# Mutating a minibinder against xylose isomerase

The target was xylose isomerase from Pseudomonadota, or possibly one domain of it.

Target sequence: MQKLEVFQSIWGMERRRPDGHEWPIEEQVEMLKDAGYAGMDLLTGVTDGARKAQKLLSKAGLACTACAFPKSVEGFQSDIDMAMELGARHLNVIGQMYPMTVAEGADIIKRWLEMADQAGMPCMIETHRDCITTDMLYTLQLMEAVPEMKVCADLSHFVVAREFTWPIPTRDEHWIQQVLDRSVAFQGRVASREQVQIQLDFPQQQGWVTRFRQWWEDGIRKWRYREAPDATLNFLIELGPPPYAITDKDGWELSDRWEEGLVIKGWIEEIWARLEVEGKANQD

Starting binder sequence: MYEKLKKLAEIEGPNSIIGIIYRVIKEEYEELGSVSEKEAVEKAIVYAQKHGIDLEDRLEELA

Predicted structure:
């Protein structure tokens, strides 16, 4: 049976208290457990902090995933080593290298994937601004050149970087569907064409909210069709603090990211339940 | 390296990305004592990477 597991970003937990202060990591772990998250996404570059968080997660019966920002091929090994030490379910890469050609970029990605494979760490490449996947068309070419490349779809970055119009052009929709064809993990954040992260209940944002929910459903349907009968899908709630989060003039966030994360989690769980029913009907 | 981060945040200003990150890190390190200096610097570097900033490089360039 395929499984859905929803994770919360440790970065997304920053400044989540209504008074603008930090929750201790112990409280964050209890909040995740009480809300029914599978675990937390940790950052390999925050070494002792990741170790502390992992111990608390394990004690609470929760899992972790890992995210890394390698700046070189050789430097990626330390991220792999940390992910293995943490027992992470996967290692998601936001690769901060800027090759000028598809051939160079493909070589870098192939080498990262080979290094992770040698360690037995499931590895995927995130779509993200100002990294190797910053440009959607270049990323599509990388995917073609590297058949083994698996994607973590954070579509908010493509919407902003390409300034998707409303209504969304057919060609841009087609290109998004190609990204989803290769997506093995997803990031829960909604963008508009000019803001990478928006408030979910603002009336002017509802067109984008509807579109992202459809893209997540499309991607999850494709994933369920493509992946093994016992595969697990990791979905990450990743709502970053300011300046990802929009604030008023005094720096206060205009919405509660913890509550918004629960809303997205609920949408994904609803999508999953519908697709399970759809999958059973198709088998019969 | 923490003192360099503080200096860079002052240069760039409180509303810069580095200034915003520094305020988060300052609370955890200086006020709460919940993280070590090493962890504070590592967290700042990784959080800056979420914004495409190579903070590690900028800290090394600072005199």
């Amino acid at each position: 049976m395929q499984k859905l597991e929803v994770f919360q970003s440790i970065w997304g937990m920053e400044r989540r208290r209504p008074d603008g202060h930090e929750w201790p990591i112990e409280e964050q772990v209890e909040m995740l457990k009480d809300a029914g998250y599978a675990g937390m996404d940790l950052l390999t570059g925050v070494t002792d902090g990741a170790r502390k968080a992992q111990k608390l997660l394990s004690k609470a019966g929760l899992a972790c995933t890992a995210c890394a920002f390698p700046k070189s091929v050789e430097g990626f090994q330390s991220d792999i080593d940390m992910a293995m030490e943490l027992g992470a379910r996967h290692l998601n890469v936001i690769g901060q290298m800027y090759p000028m050609t598809v051939a160079e970029g493909a070589d870098i990605i192939k080498r990262w994937l080979e290094m992770a494979d040698q360690a037995g760490m499931p590895c995927m490449i995130e779509t993200h601004r100002d990294c190797i996947t910053t440009d959607m068309l270049y990323t599509l070419q990388l995917m073609e050149a590297v058949p083994e490349m698996k994607v973590c779809a954070d579509l908010s970055h493509f919407v902003v970087a390409r300034e998707f119009t409303w209504p969304i052009p057919t060609r841009d929709e087609h290109w998004i569907q190609q990204v989803l064809d290769r997506s093995v993990a997803f990031q829960g954040r909604v963008a508009s064409r000019e803001q990478v992260q928006i408030q979910l209940d603002f009336p002017q944002q509802q067109g984008w909210v509807t579109r992202f929910r459809q893209w997540w459903e499309d991607g999850i349907r494709k994933w369920r069709y493509r992946e093994a009968p016992d595969a697990t899908l990791n979905f990450l709630i990743e709502l970053g603090p300011p300046p990802y989060a929009i604030t008023d003039k005094d720096g206060w966030e205009l919405s509660d990211r913890w509550e918004e994360g629960l809303v997205i989690k609920g949408w994904i769980e609803e999508i999953w339940a519908r697709l399970e029913v759809e999958g059973k009907a198709n088998q019969d | 390296m923490y003192e360099k981060l503080k200096k860079l945040a002052e240069i760039e200003g409180p509303n810069s990305i580095i200034g915003i990150i520094y305020r988060v890190i300052k609370e955890e390190y200086e006020e709460l004592g919940s993280v070590s200096e090493k962890e504070a610097v590592e967290k700042a570097i990784v959080y800056a990477q979420k914004h495409g900033i190579d903070l590690e490089d900028r800290l090394e360039e600072l005199a």

All structures and outcomes here were predicted by computer, and none has been tested experimentally.

## The end of helix 3 and an outlying position

The first variant combined Q49→S and K50→F in binder helix 3. Q49 had hydrogen-bonded to the target's Q96 and F69 backbone, while K50 lay against target W11 and F69 and formed a salt bridge with E238. The pair was predicted to stabilize binding and became the parent, the design on which further mutations were made. S49 kept only a contact with F69. F50 gave up the salt bridge but touched target W11, L43 and F69, retaining a backbone hydrogen bond to Y244. A ring plausibly suited this hydrophobic patch, though neither mutation was tested alone.

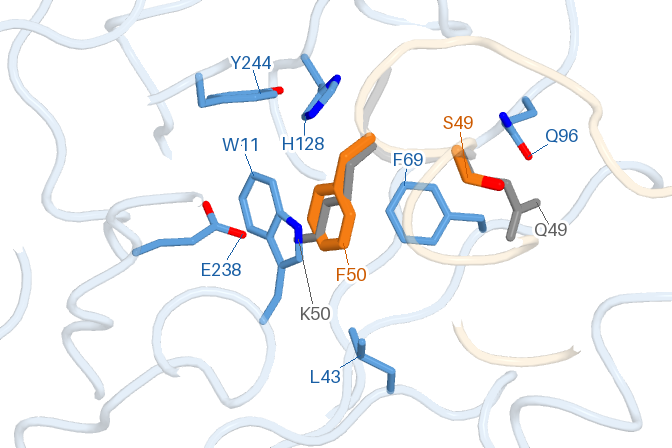
K50→F and Q49→S near target W11, L43, F69 and Q96, with old side chains gray, new ones orange and target residues blue. Each close-up shows one of several predicted models, with close polar atoms joined by dashes; the text counts only contacts that most of the models share.

E12→Y changed a helix 1 residue that had no lasting contact with the target. Its predicted effect on binding was neutral, and the parent was kept. The tyrosine found no partner either, which probably explains why it mattered so little.

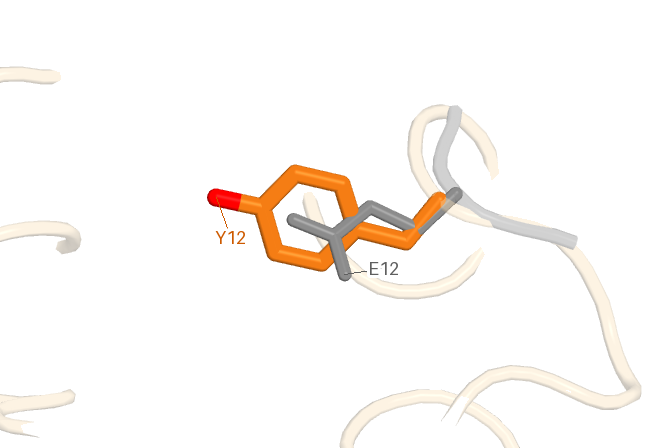
E12→Y, with no target residue near enough to draw.

F50→M came with D54→M. F50 had occupied the hydrophobic patch, and loop residue D54 had formed a salt bridge with target K71. The verdict was reduced predicted binding. M50 reached the same residues as the phenylalanine, while M54 rested against target K71 and Q96 without a charge pair. The lost salt bridge or the more flexible side chain at 50 could have been responsible.

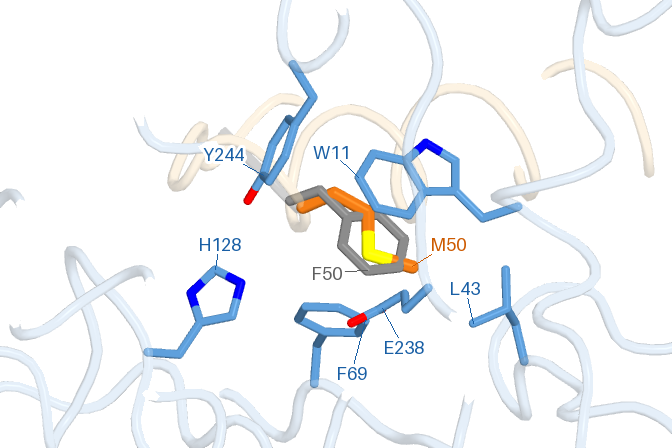
F50→M among target W11, L43, F69 and Y244.

## Around the target's T47 and E22

E42→H was paired with G52→Y. Binder E42, in helix 3, had hydrogen-bonded to target T47, including its backbone, and loop residue G52 had only grazed target D130. This variant was computed to be strongly destabilizing for binding. It could not be placed reliably on the target, so there were no contacts to explain the result or divide the blame.

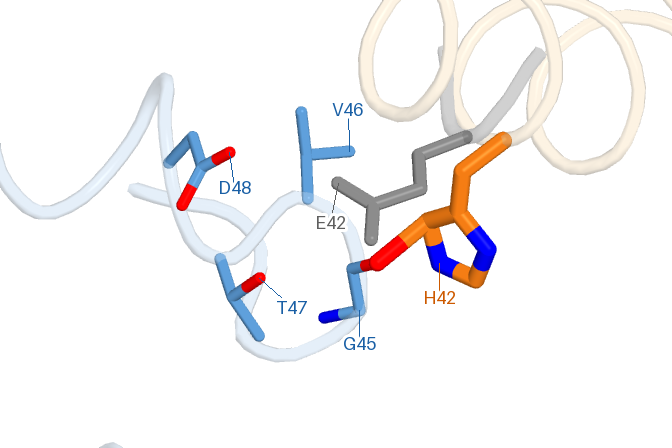
E42→H beside target G45, V46, T47 and D48.

In helix 2, R23→I and E27→D were made together. R23 had sat near target R16 and E27 near target E22, both like-charge pairings, although E27 also hydrogen-bonded to the E22 backbone. The predicted effect was neutral, so neither was kept. I23 made no stable contact. D27 retained the backbone bond and added a hydrogen bond to target H21, but it remained an acid beside an acid, which may have limited any benefit.

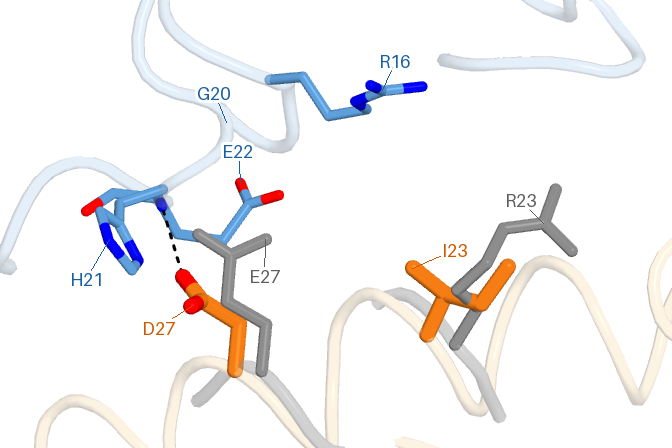
E27→D and R23→I near target R16, H21 and E22.

E42→F, on its own, replaced the glutamate bonded to target T47. The verdict was greatly reduced predicted binding. The ring settled against target G45 and V46, and the binder shifted, losing the salt bridge from its K38 to target D48 and the contact from its E39 to target G49. A bulky group unable to hydrogen-bond seemed a poor substitute here.

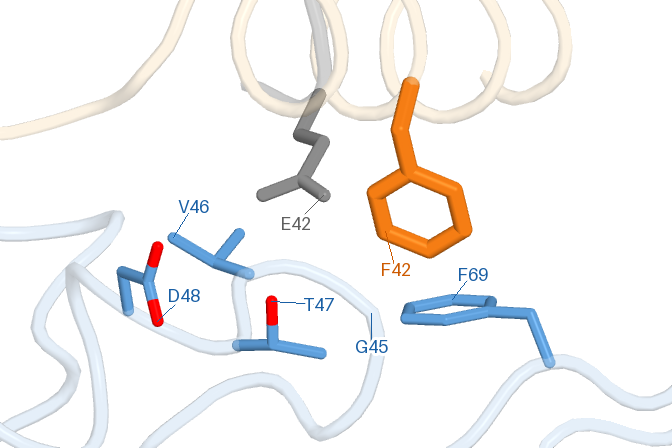
E42→F near target G45, V46, T47 and F69.

E42→K reversed the charge of the same T47 partner. The change was modelled as destabilizing for binding. Lysine still made a hydrogen bond to T47, but not to its backbone, and the same K38 and E39 contacts disappeared. A carboxylate can accept a hydrogen bond from a backbone NH, whereas lysine's charged amine can only donate, which may explain the difference.

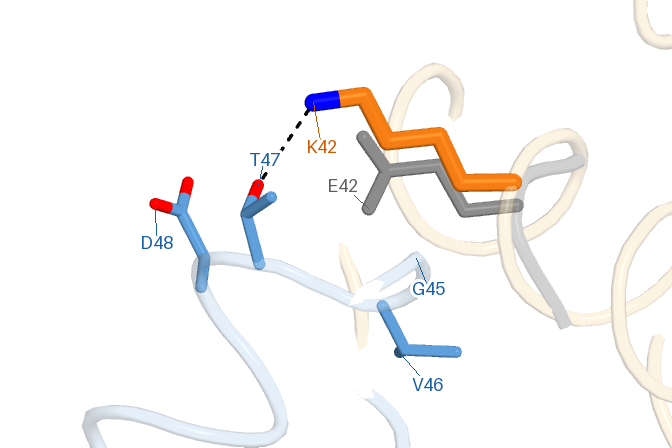
E42→K beside target V46, T47 and D48.

E42→M exchanged that hydrogen-bonding glutamate for an uncharged side chain of similar length. The prediction for binding was unfavorable. Methionine only brushed target G45, V46 and T47, and the K38 and E39 contacts were again lost. Together, the single mutations suggested that E42's hydrogen bonds held this stretch of helix 3 in place.

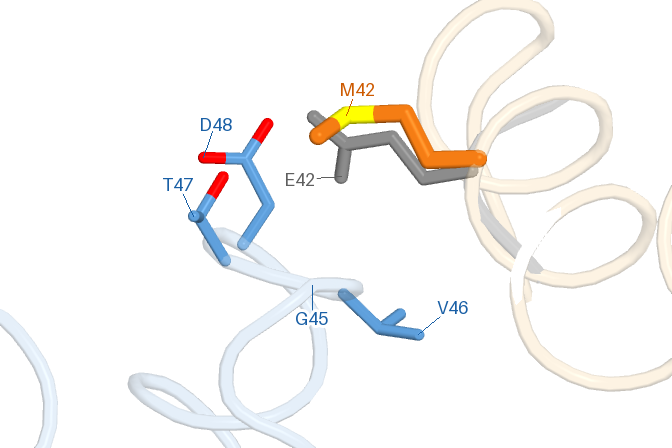
E42→M next to target G45, V46 and T47.

## The target's W11 and E14

E42→H was next combined with Y47→A. E42 had gripped target T47, while binder Y47 in helix 3 had leaned on target W11, E14 and L43 and hydrogen-bonded to E14. The verdict was sharply reduced predicted binding, with no trustworthy placement of the binder. Alanine could hardly replace the ring's contacts, but E42→H had already appeared in an equally poor variant, so the cost of Y47→A remained unknown.

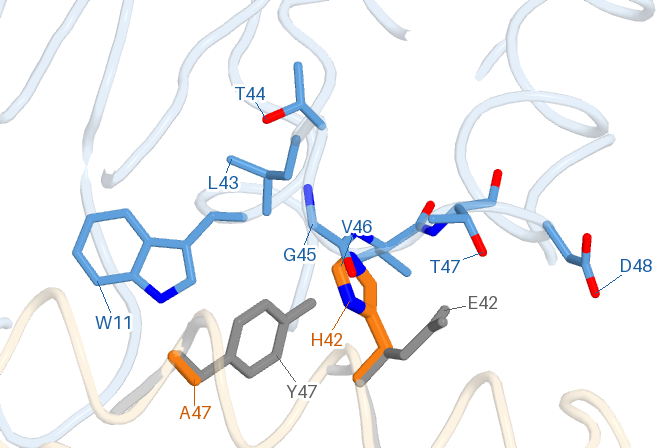
E42→H and Y47→A, overlaid on the parent's pose, near target W11, L43 and T47.

Another helix 3 variant carried E39→D and Y47→R. E39 had touched target V46 and G49, and Y47 had spanned target W11, E14 and L43. The pair was predicted to destabilize binding. R47 kept W11 and formed a salt bridge with E14 but lost L43, while D39 ended up against the like-charged target D48. The new salt bridge apparently could not make up for the lost packing, the repulsion, or both.

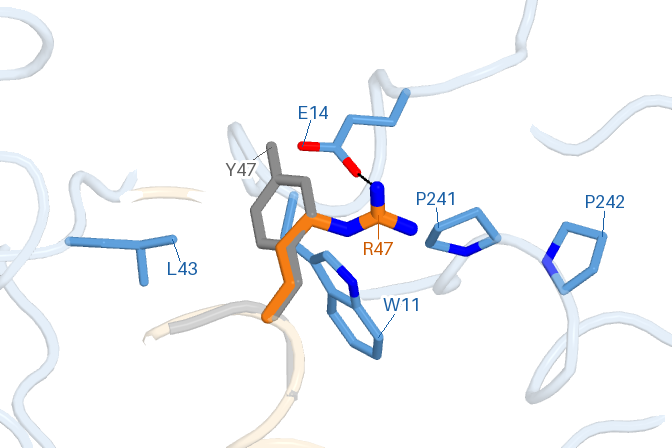
Y47→R near target W11, E14 and L43.

E28→Q altered a helix 2 glutamate that had been close to the similarly charged target E14. The computed effect on binding was favorable, and this variant became the parent. Q28 hydrogen-bonded to target E14 and E22. An amide is about the size of a carboxylate but is neutral and can donate hydrogen bonds, so it probably turned a repulsion into an attraction. Elsewhere, binder S49 gained a hydrogen bond to target Q96, and binder E27 lost its bond to the E22 backbone.

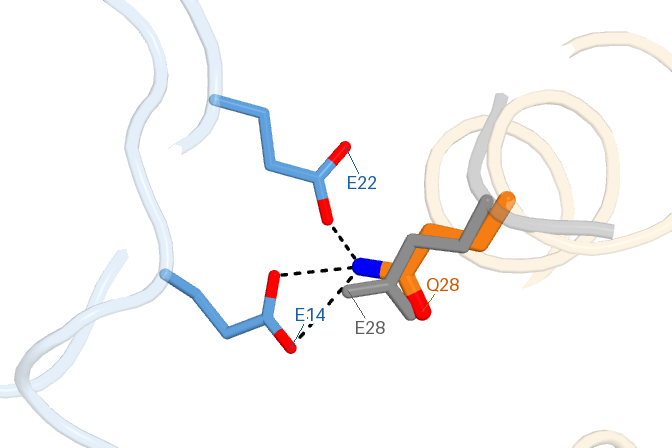
E28→Q beside target E14 and E22.

Y47→K and F50→E replaced two binder aromatics. Both had touched target W11 and L43, with Y47 also reaching E14 and F50 reaching F69. The verdict was a large drop in predicted binding, and no dependable pose emerged. Placing two charges on a largely hydrophobic surface was a likely cause, perhaps worsened by the nearby target E238 repelling E50.

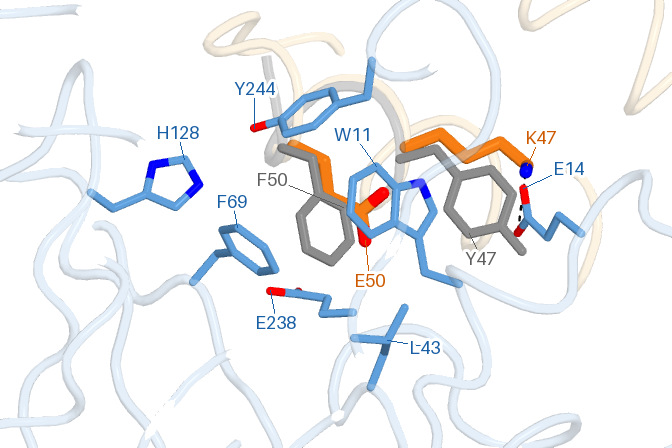
F50→E and Y47→K near target W11, E14, L43, F69 and E238.

## The target loops flanking the hydrophobic patch

V24→A and E27→K both lay in helix 2. V24 had made only glancing contact with target E14, and E27 still sat near the negative target E22. The combination was predicted to stabilize binding and became the parent. A24 nestled against target R16, and K27 hydrogen-bonded to the backbone of target G20. Binder L32 also gained contact with target E22, as did binder F50 with target Y244. Relieving the repulsion, or letting the helix settle with a smaller side chain, may have helped, but the two effects were not separated.

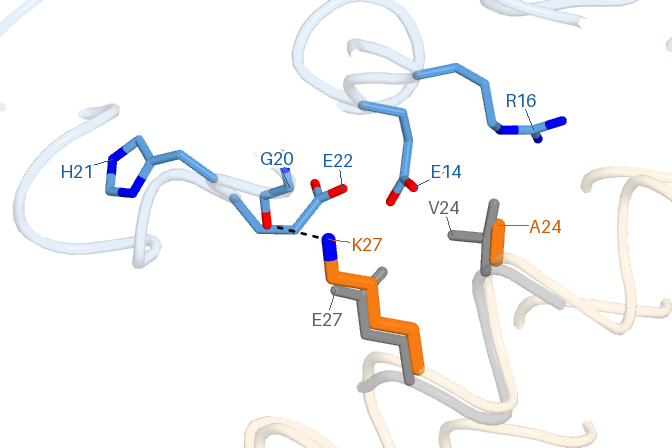
E27→K and V24→A near target E14, R16, G20 and E22.

I20→F was tried with S49→Q, which restored the starting residue at 49. I20, in helix 2, had rested on target P243, and S49 had touched target F69 and hydrogen-bonded to Q96. The call on predicted binding was unfavorable. F20 extended to target P242 and Q49 recovered its original bonds, while F50 lost its packing against Y244. The larger side chains may have nudged the binder, but the contacts offered no clear explanation.

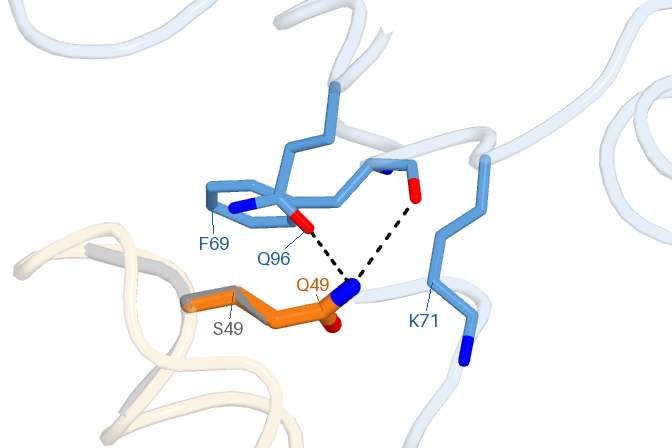
S49→Q beside target F69, K71 and Q96.

## The resulting interface

The best design carried V24→A, E27→K, E28→Q, Q49→S and K50→F. It was predicted to bind far better than the starting design, with a confidently modelled interface.

Final binder sequence: MYEKLKKLAEIEGPNSIIGIIYRAIKKQYEELGSVSEKEAVEKAIVYASFHGIDLEDRLEELA

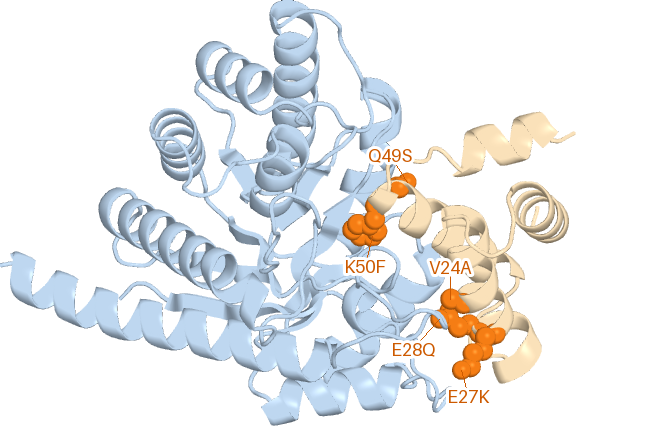
The final complex, with the target pale blue, the binder pale orange and side chains that differ from the start as orange spheres.

The predictions favored a binder whose helix 3 covered the target's W11, L43 and F69 with V46 and the aromatics Y47 and F50. The clearest preference was for glutamate at binder position 42, hydrogen-bonded to target T47, since every replacement tested alone fared worse. Binder K38 and K43 formed salt bridges with target D48 and E14, and binder D54 and E56 with target K71, though none was mutated alone.

On helix 2, the predictions favored a neutral hydrogen-bond donor at 28 and, as a pair, a small residue at 24 with lysine at 27. They argued against acids facing target E14 and E22, against replacing both aromatics with charged residues, and against the larger combination of F20 and Q49, whose extra contacts came with weaker predicted binding.